Mutating an antibody Fv against a Pedobacter ACT domain-containing protein

The target is an ACT domain-containing protein from Pedobacter: MSRYITIISTIIESGSDTGLIALAAAGLQDISEWSIDLEDCDKVIRIVSAKDISNEFCEKLALFGIKASVMQIFDDRYHLM

The starting Fv, numbered sequentially along each chain, is: VH: QVQLVQSGAEVKKPGASVKVSCKASGYDFAELVVHWVRQAPGQGLEWMGETLQLIDFETYNEKFKGKATMTRDTSTSTAYMELSSLRSEDTAVYYCTITIVNDDEGVYWGQGTLVTVSS VL: DIVMTQTPLSLSVTPGQPASISCRSSQSLLSDQGNTWLEWYLQKPGQSPKLLIYKVSNRASGVPDRFSGSGSGTDFTLKISRVEAEDVGVYYCFQATGSSSTFGQGTKLEIK

Co-folded model of the target and the binder:
Amino acid sequence: MSRYITIISTIIESGSDTGLIALAAAGLQDISEWSIDLEDCDKVIRIVSAKDISNEFCEKLALFGIKASVMQIFDDRYHLM
Amino acid sequence: QVQLVQSGAEVKKPGASVKVSCKASGYDFAELVVHWVRQAPGQGLEWMGETLQLIDFETYNEKFKGKATMTRDTSTSTAYMELSSLRSEDTAVYYCTITIVNDDEGVYWGQGTLVTVSS
Amino acid sequence: DIVMTQTPLSLSVTPGQPASISCRSSQSLLSDQGNTWLEWYLQKPGQSPKLLIYKVSNRASGVPDRFSGSGSGTDFTLKISRVEAEDVGVYYCFQATGSSSTFGQGTKLEIK
Repeated sequence: MSRYITIISTIIESGSDTGLIALAAAGLQDISEWSIDLEDCDKVIRIVSAKDISNEFCEKLALFGIKASVMQIFDDRYHLM
Repeated sequence: QVQLVQSGAEVKKPGASVKVSCKASGYDFAELVVHWVRQAPGQGLEWMGETLQLIDFETYNEKFKGKATMTRDTSTSTAYMELSSLRSEDTAVYYCTITIVNDDEGVYWGQGTLVTVSS
Repeated sequence: DIVMTQTPLSLSVTPGQPASISCRSSQSLLSDQGNTWLEWYLQKPGQSPKLLIYKVSNRASGVPDRFSGSGSGTDFTLKISRVEAEDVGVYYCFQATGSSSTFGQGTKLEIK
């Protein structure tokens, strides 16, 4: 089992969007932790997971009306994927 | 070609804190994954955690969460590790060591910093 | 955390003879992309550790070809085909799989 570190930029329009991001993260079993930098202009989300969940996570956000794109994915030894 | 120079030895009393520095040169600091490793006298190596400036990211060994705080200053290419609430069991040599983003064998170690905790 | 168990913990070798050090992990180190982030380090007396082997079997630059690494899954081996006096020190295996990296407890190699 591996570690994926996924960096996602988002467009967040309200504080309720943060709750929806938390719901999206909770819906994916392979996510062990996540955080969001609300002070960053890209509203960057950092996700640690056991599998590559980047597509599934962005699809869940899209269902909530949150636009997001994957910036970077790193493996266990910080190689870009 | 990358060099890591750590701050000097420290003697502390139980309950105090200590902040060890690690200055990197010879490479883009943002792409250095800085790891902290400790070695108690006569003992093995223990991984404490890692930071990566490029993505403002850190991972702590669970044993050290709430005990160690890893920070960095990009303007001086310096990483820091602070230990709080020191106990005699924290007496050890503390190493900074780096790996490089997208590099399998680029591994460099600082000279180590002895922290002695005694009453 | 993945526990890394080294055997033996101490090894005394006559110069010119081979040495073998085993490292066993509590979980498979094979990543989903087929990578195995298993490394070997040597800490010579009074020195910081140095990388010998990365990704199970690749020698780091400057490491003599008498050192070789092998293994897969949970079982890994470092071999020294002909031990020399400069090989004295403590050998550590190290894994970087997942969110927590761990060292083995170390194997001290001495010249008999």

All structures and outcomes here are computed predictions, not measurements, and real binding may differ.

Is VH H35V/F57T worth making? In the starting design, our first baseline, His35 in CDR-H1 grazes target Arg77, and Phe57 in CDR-H2 rests against target Ile5, Val48 and Tyr78. Probably not, as binding is predicted to fall sharply. No reliable bound structure emerges. Threonine is plausibly too small to cover that hydrophobic patch, though this step cannot separate the two mutations.

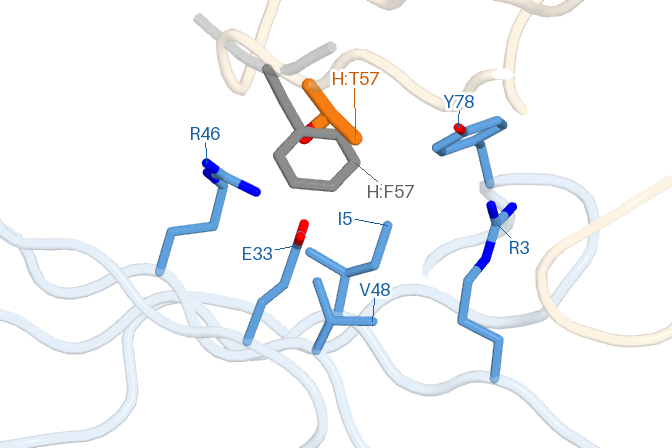
VH F57T, with the old side chain gray, the new one orange and target residues, including Ile5, Val48 and Tyr78, blue. The close-ups each come from a single predicted structure, whose polar contacts are dashed; the text counts only contacts that most of the models share.

How does predicted affinity change with VH D104N and VL G98T? Asp104 in CDR-H3 hydrogen-bonds to target His79, and the backbone of Gly98 in CDR-L3 bonds to target Arg3 and Asp76. Predicted affinity falls. The complex is too uncertain to read, but threonine may crowd a close backbone approach, or the lost charge may matter.

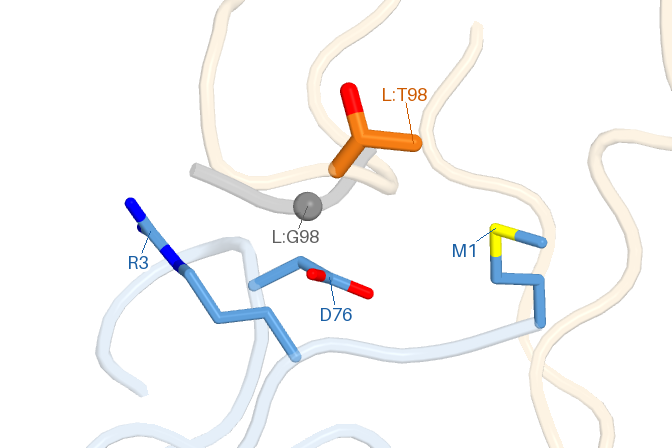
VL G98T with target Met1, Arg3 and Asp76.

Does VL Q33M strengthen or weaken the complex? Gln33 in CDR-L1 hydrogen-bonds to target Tyr4 and lies against both it and target Met81. The prediction is a weaker complex. Methionine keeps only the Met81 contact, while VL Thr97 picks up target Met1. The likely cost is the loss of an amide able to form hydrogen bonds.

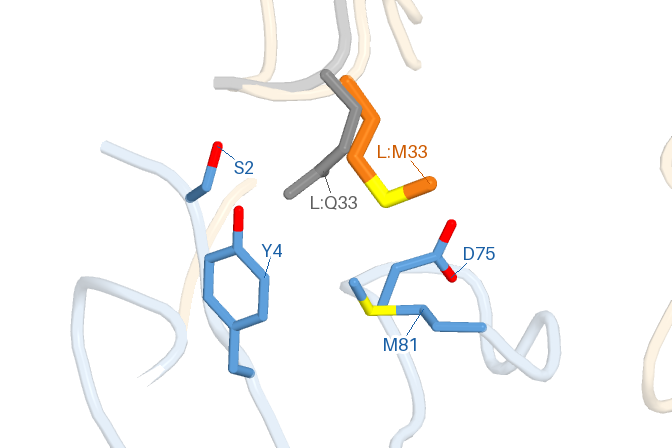
VL Q33M with target Ser2, Tyr4, Asp75 and Met81.

What does VH N102M do to affinity? Asn102 in CDR-H3 pairs backbone to backbone with target Tyr78, and its side chain bonds to the backbone of target Leu80. The mutation lowers predicted affinity. Methionine trades those bonds for contact with target His79, and VL Gln33 stops packing against target Tyr4, to which VL Asp32 now bonds. An exposed target backbone probably needs a polar partner here.

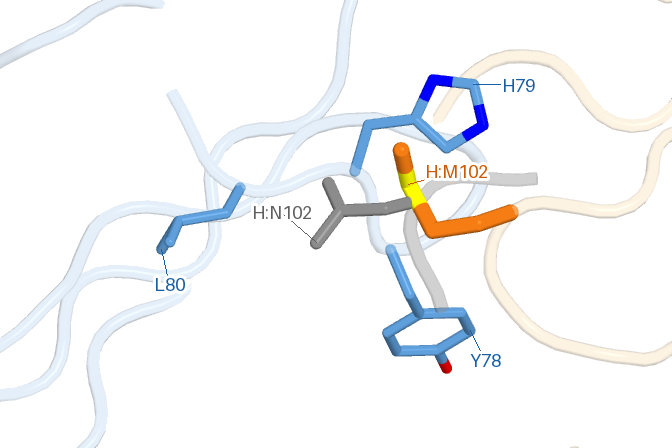
VH N102M with target Tyr78, His79 and Leu80.

What is the effect of VL D32Q/W37Y, both in CDR-L1? The backbone of Asp32 bonds to target Ser2, and Trp37 lies against target Asp76, Arg77 and His79. It is favourable: predicted binding improves, and this becomes the baseline. Gln32 meets target Tyr4, while Tyr37 hydrogen-bonds to target Asp75 and stays against Arg77 and His79. VH Asn102 also gains a bond to target His79. A ring with a hydroxyl may suit this polar patch, but either mutation could be responsible.

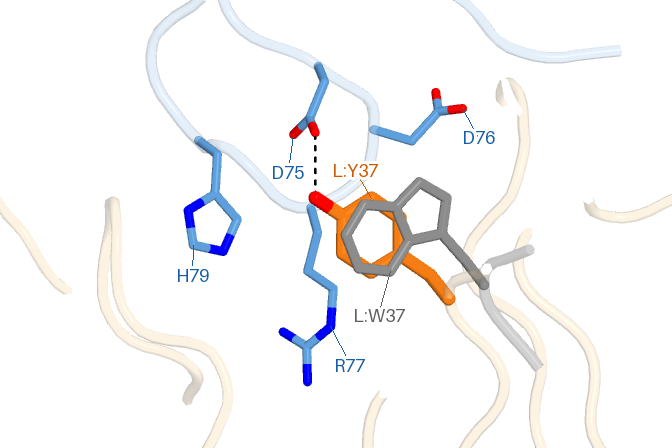
VL W37Y with target Asp75, Asp76, Arg77 and His79.

Are VH V33I/D56E and VL E39D worth adding? Val33 in CDR-H1 touches target Tyr78, Asp56 in CDR-H2 sits near the like-charged target Asp37, and Glu39 in CDR-L1 forms a salt bridge with target Arg77. Probably not, since a large loss of binding is predicted. Ile33 keeps its contact and the Glu56 backbone bonds to target Arg46, but VL Asp39 hardly reaches target Arg77. Shortening that acid and breaking the salt bridge is a plausible cause, though it is not tested alone.

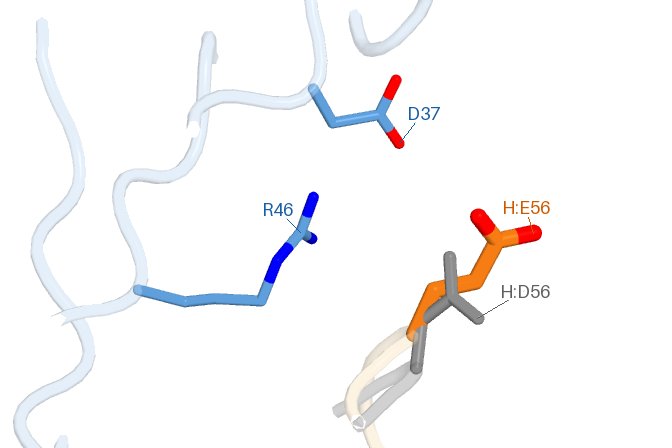
VH D56E with target Asp37 and Arg46.

Where does predicted affinity go with VL S31K/Y37F/G98F? Ser31 in CDR-L1 brushes target Ser2, Tyr37 bonds to target Asp75, and the Gly98 backbone bonds to target Met1, Arg3 and Asp76. Predicted affinity drops steeply, and the Fv cannot be placed with confidence. A ring replacing glycine may clash, and removing the tyrosine hydroxyl removes a hydrogen-bond donor, but each mutation's share is unknown.

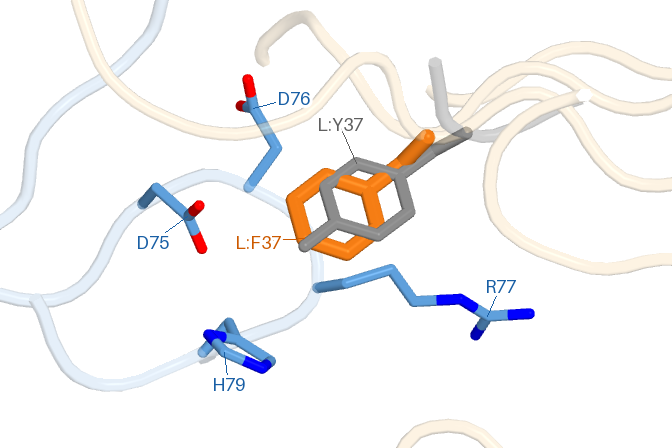
VL Y37F with target Asp75, Asp76, Arg77 and His79.

Does VH D56N tighten or loosen the complex? Asp56 holds its negative charge close to target Asp37. The mutation is predicted to tighten it and joins the baseline. Asn56 bonds through its backbone to target Arg46, although VH Asn102 loses its bond to target His79. Glutamate made the same backbone bond, so the likelier benefit is that a neutral amide of similar size relieves charge repulsion.

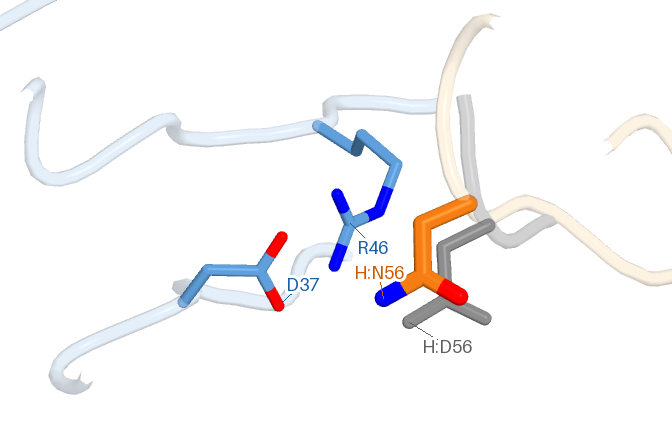
VH D56N with target Asp37 and Arg46.

What do VH G106A and VL Q32D do to affinity? Gly106 in CDR-H3 has no lasting target contact, while Gln32 bonds to target Ser2 through its own backbone and also to the backbone of target Ala50. Together they lower predicted affinity. Ala106 stays out of contact, and Asp32 gives up Ala50 for side-chain bonds to target Ser2 and Tyr4. Other contacts shift in both directions, leaving no clear explanation for this step.

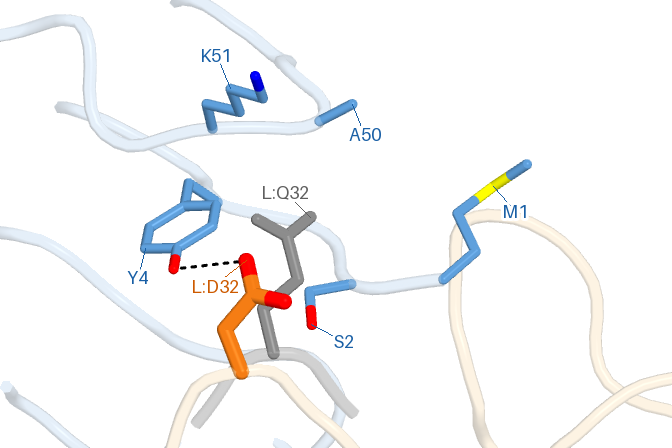
VL Q32D with target Ser2, Tyr4 and Ala50.

How do VH G106A and VL Q32D/Q33N affect binding? Gly106 and Gln32 start as in the previous step, and Gln33 lies against target Tyr4 and Met81. The effect is favourable: predicted binding improves, and all three mutations enter the baseline. Asp32 again bonds to target Ser2 and Tyr4. Asn33 takes over the bond to target Asp75 from VL Tyr37, and VL Ser31 gains one to target Asp76. Only Q33N separates this design from the previous one, so it earns the credit in this setting, probably because the shorter amide fits the acidic patch better.

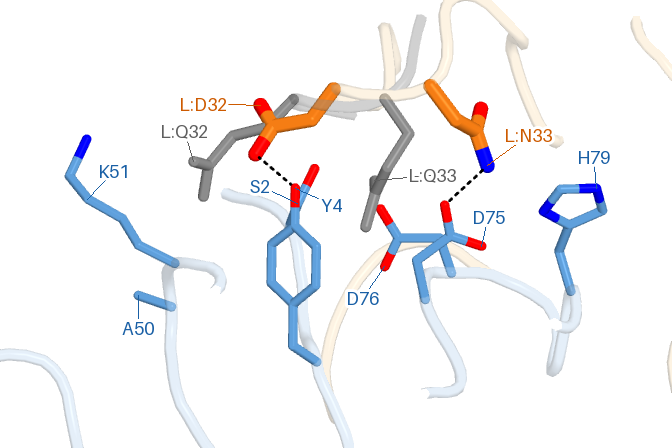
VL Q32D/Q33N with target Ser2, Tyr4, Asp75 and Asp76.

Is VH V101W worth a try? Val101 in CDR-H3 sits against target Phe74. Probably not, because binding is expected to fall. Tryptophan keeps that contact and reaches target Leu80, but VL Asp32 loses its side-chain bond to target Ser2. The added bulk may nudge the Fv out of its best fit.

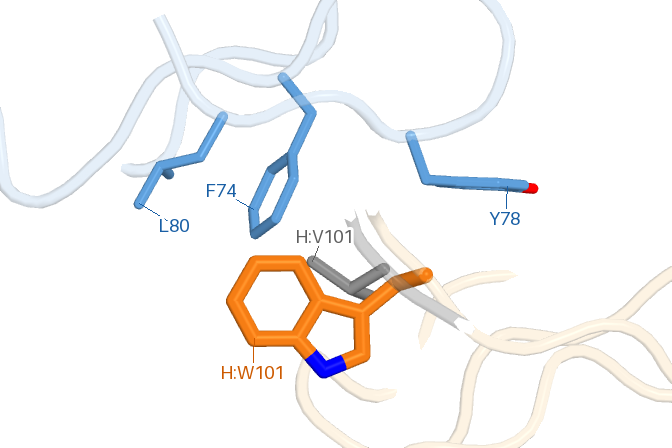
VH V101W with target Phe74, Tyr78 and Leu80.

How does predicted affinity respond to VH F57I? Phe57 now spans target Ile5, Arg46, Val48 and Tyr78. Predicted affinity falls a long way. Isoleucine holds on to Ile5 and Arg46 but loses Val48 and Tyr78. Being hydrophobic is apparently not enough, and the patch seems to need a broad, flat ring.

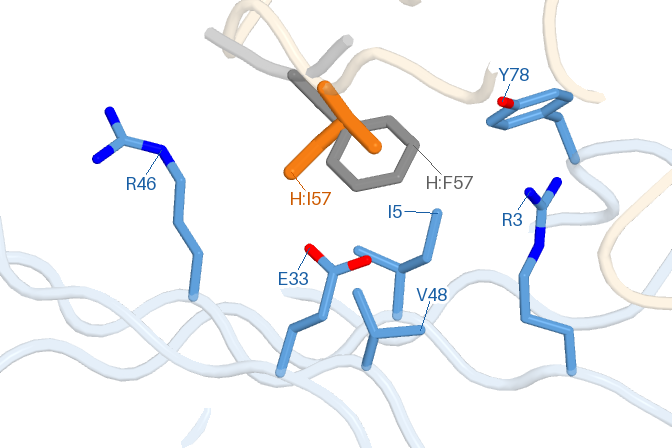
VH F57I with target Ile5, Arg46, Val48 and Tyr78.

Do VH F57W and VL E39I/G98Y strengthen or weaken the complex? Phe57 covers the patch around target Val48, Glu39 pairs with target Arg77, and the Gly98 backbone bonds to target Asp76. They are predicted to weaken it greatly, leaving no dependable structure. Isoleucine cannot form the salt bridge and either new ring may be too large, so no single mutation can be blamed.

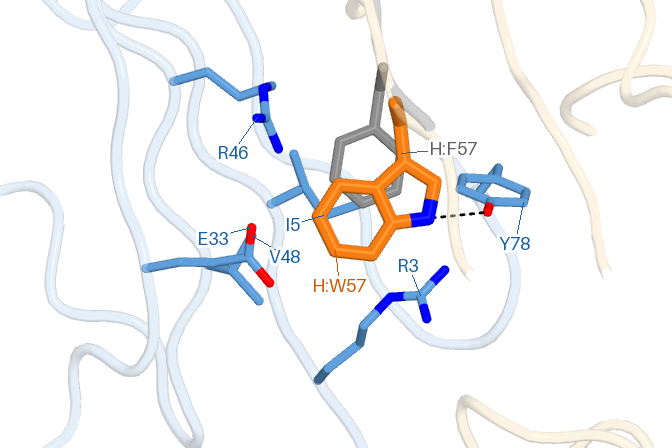
VH F57W with target Ile5, Arg46, Val48 and Tyr78.

What does VL A96Y/T97S do to affinity? In CDR-L3, Ala96 only skims target Arg77, and Thr97 lightly touches target Met1 and Asp76. It lowers predicted affinity. Tyr96 settles against target Arg77 and Tyr78, while Ser97 keeps a faint contact with target Asp76. The contacts do not explain the decline.

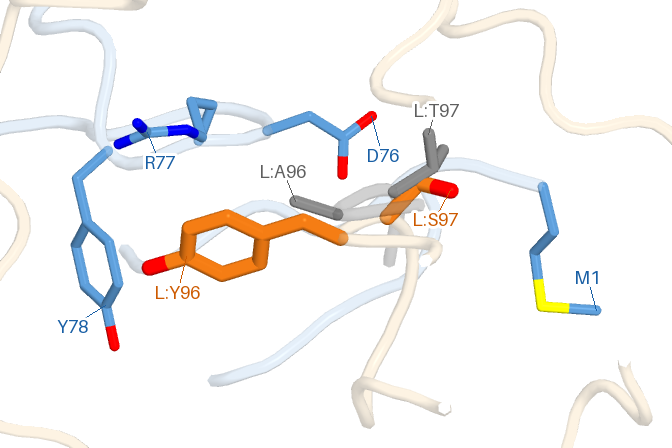
VL A96Y/T97S with target Met1, Asp76, Arg77 and Tyr78.

What is the effect of VH F57L? The baseline ring contacts target Ile5, Arg46, Val48 and Tyr78. It is strongly unfavourable: predicted binding suffers badly. Leucine retains only Ile5, and a regained bond from VH Thr59 to target Arg3 does not compensate. As with isoleucine, a branched aliphatic side chain seems unable to span the patch.

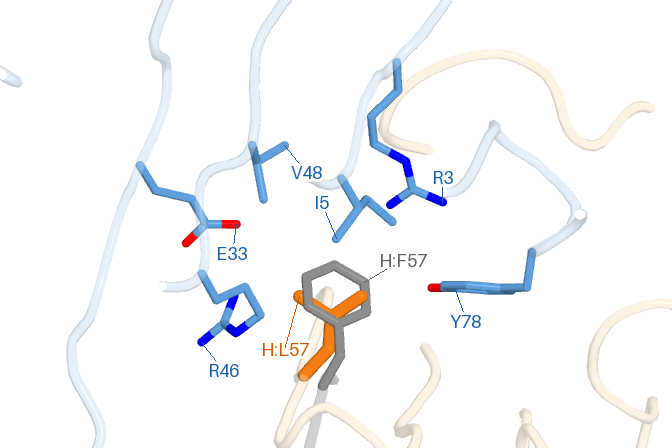
VH F57L with target Ile5, Arg46, Val48 and Tyr78.

Are VH L52I/F57Y and VL Y37L worth making? Leu52 in CDR-H2 and Phe57 both lean on target Tyr78, and Tyr37 lies against target Asp76 and Arg77. Probably not, as binding is predicted to fall heavily. With no trustworthy structure, the cause is open: a hydroxyl may be unwelcome in the hydrophobic patch, or the other mutations may spoil the packing.

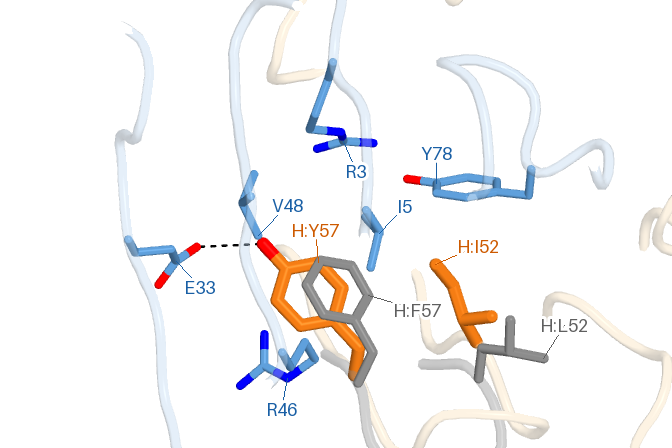
VH L52I/F57Y with target Ile5, Arg46, Val48 and Tyr78.

How does predicted affinity change with VH T99W and VL A96I? Thr99 in CDR-H3 rests against target Arg77, which Ala96 just reaches. Predicted affinity falls sharply. Trp99 contacts target Arg77 and Tyr78, and Ile96 contacts target Asp76 and Arg77. However, VH Phe57 loses target Tyr78, and VH Ile55 loses target Phe74 and its bond to target Arg46. Extra bulk around target Arg77 may lever CDR-H2 out of place.

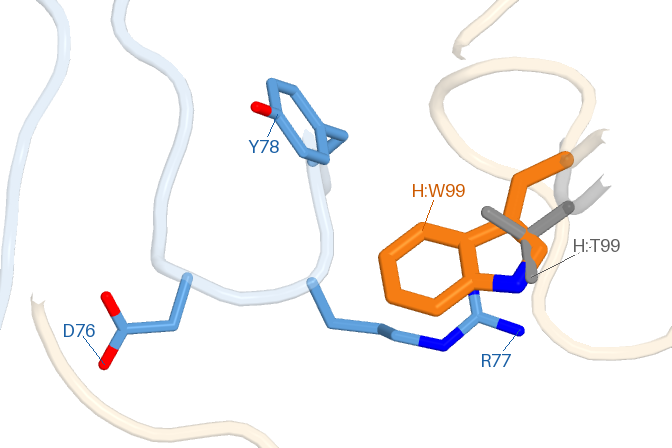
VH T99W with target Asp76, Arg77 and Tyr78.

The best design carries VH D56N/G106A and VL Q33N/W37Y, with VL position 32 back at aspartate, and is predicted to bind far better than the start: VH: QVQLVQSGAEVKKPGASVKVSCKASGYDFAELVVHWVRQAPGQGLEWMGETLQLINFETYNEKFKGKATMTRDTSTSTAYMELSSLRSEDTAVYYCTITIVNDDEAVYWGQGTLVTVSS VL: DIVMTQTPLSLSVTPGQPASISCRSSQSLLSDNGNTYLEWYLQKPGQSPKLLIYKVSNRASGVPDRFSGSGSGTDFTLKISRVEAEDVGVYYCFQATGSSSTFGQGTKLEIK

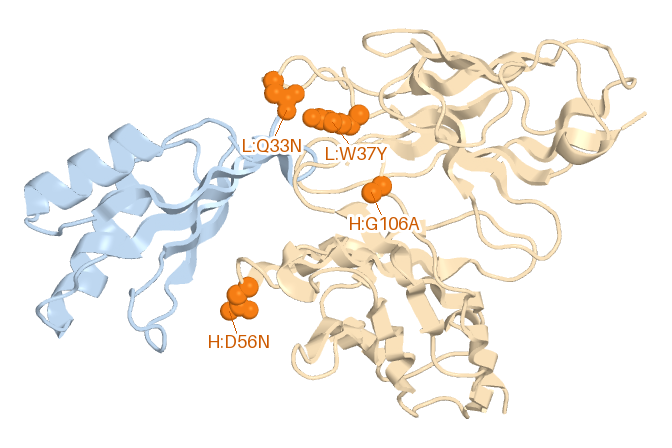
The final complex, with the target pale blue, the binder pale orange and side chains that differ from the start as orange spheres.

Against this target, the predictions favour phenylalanine at VH 57, covering target Ile5, Arg46, Val48 and Tyr78. The best design also keeps VH Val33 and Leu52 against target Tyr78, and salt bridges from VH Glu50 to target Arg3 and from VL Glu39 to target Arg77, though none of these is tested alone. Asparagine is preferred at VH 56 near target Asp37, at VH 102 along the target backbone, and at VL 33 facing target Asp75. Tyrosine at VL 37 and glycine at VL 98 look worth keeping, on the evidence of combined mutations only.

The predictions argue against an acid at VH 56, an aliphatic residue at VH 57, and methionine in place of a hydrogen-bonding amide. Designs with added bulk at VH 99, VH 101, VL 96 or VL 98 are also expected to bind less well, even where the larger side chain touches more of the target.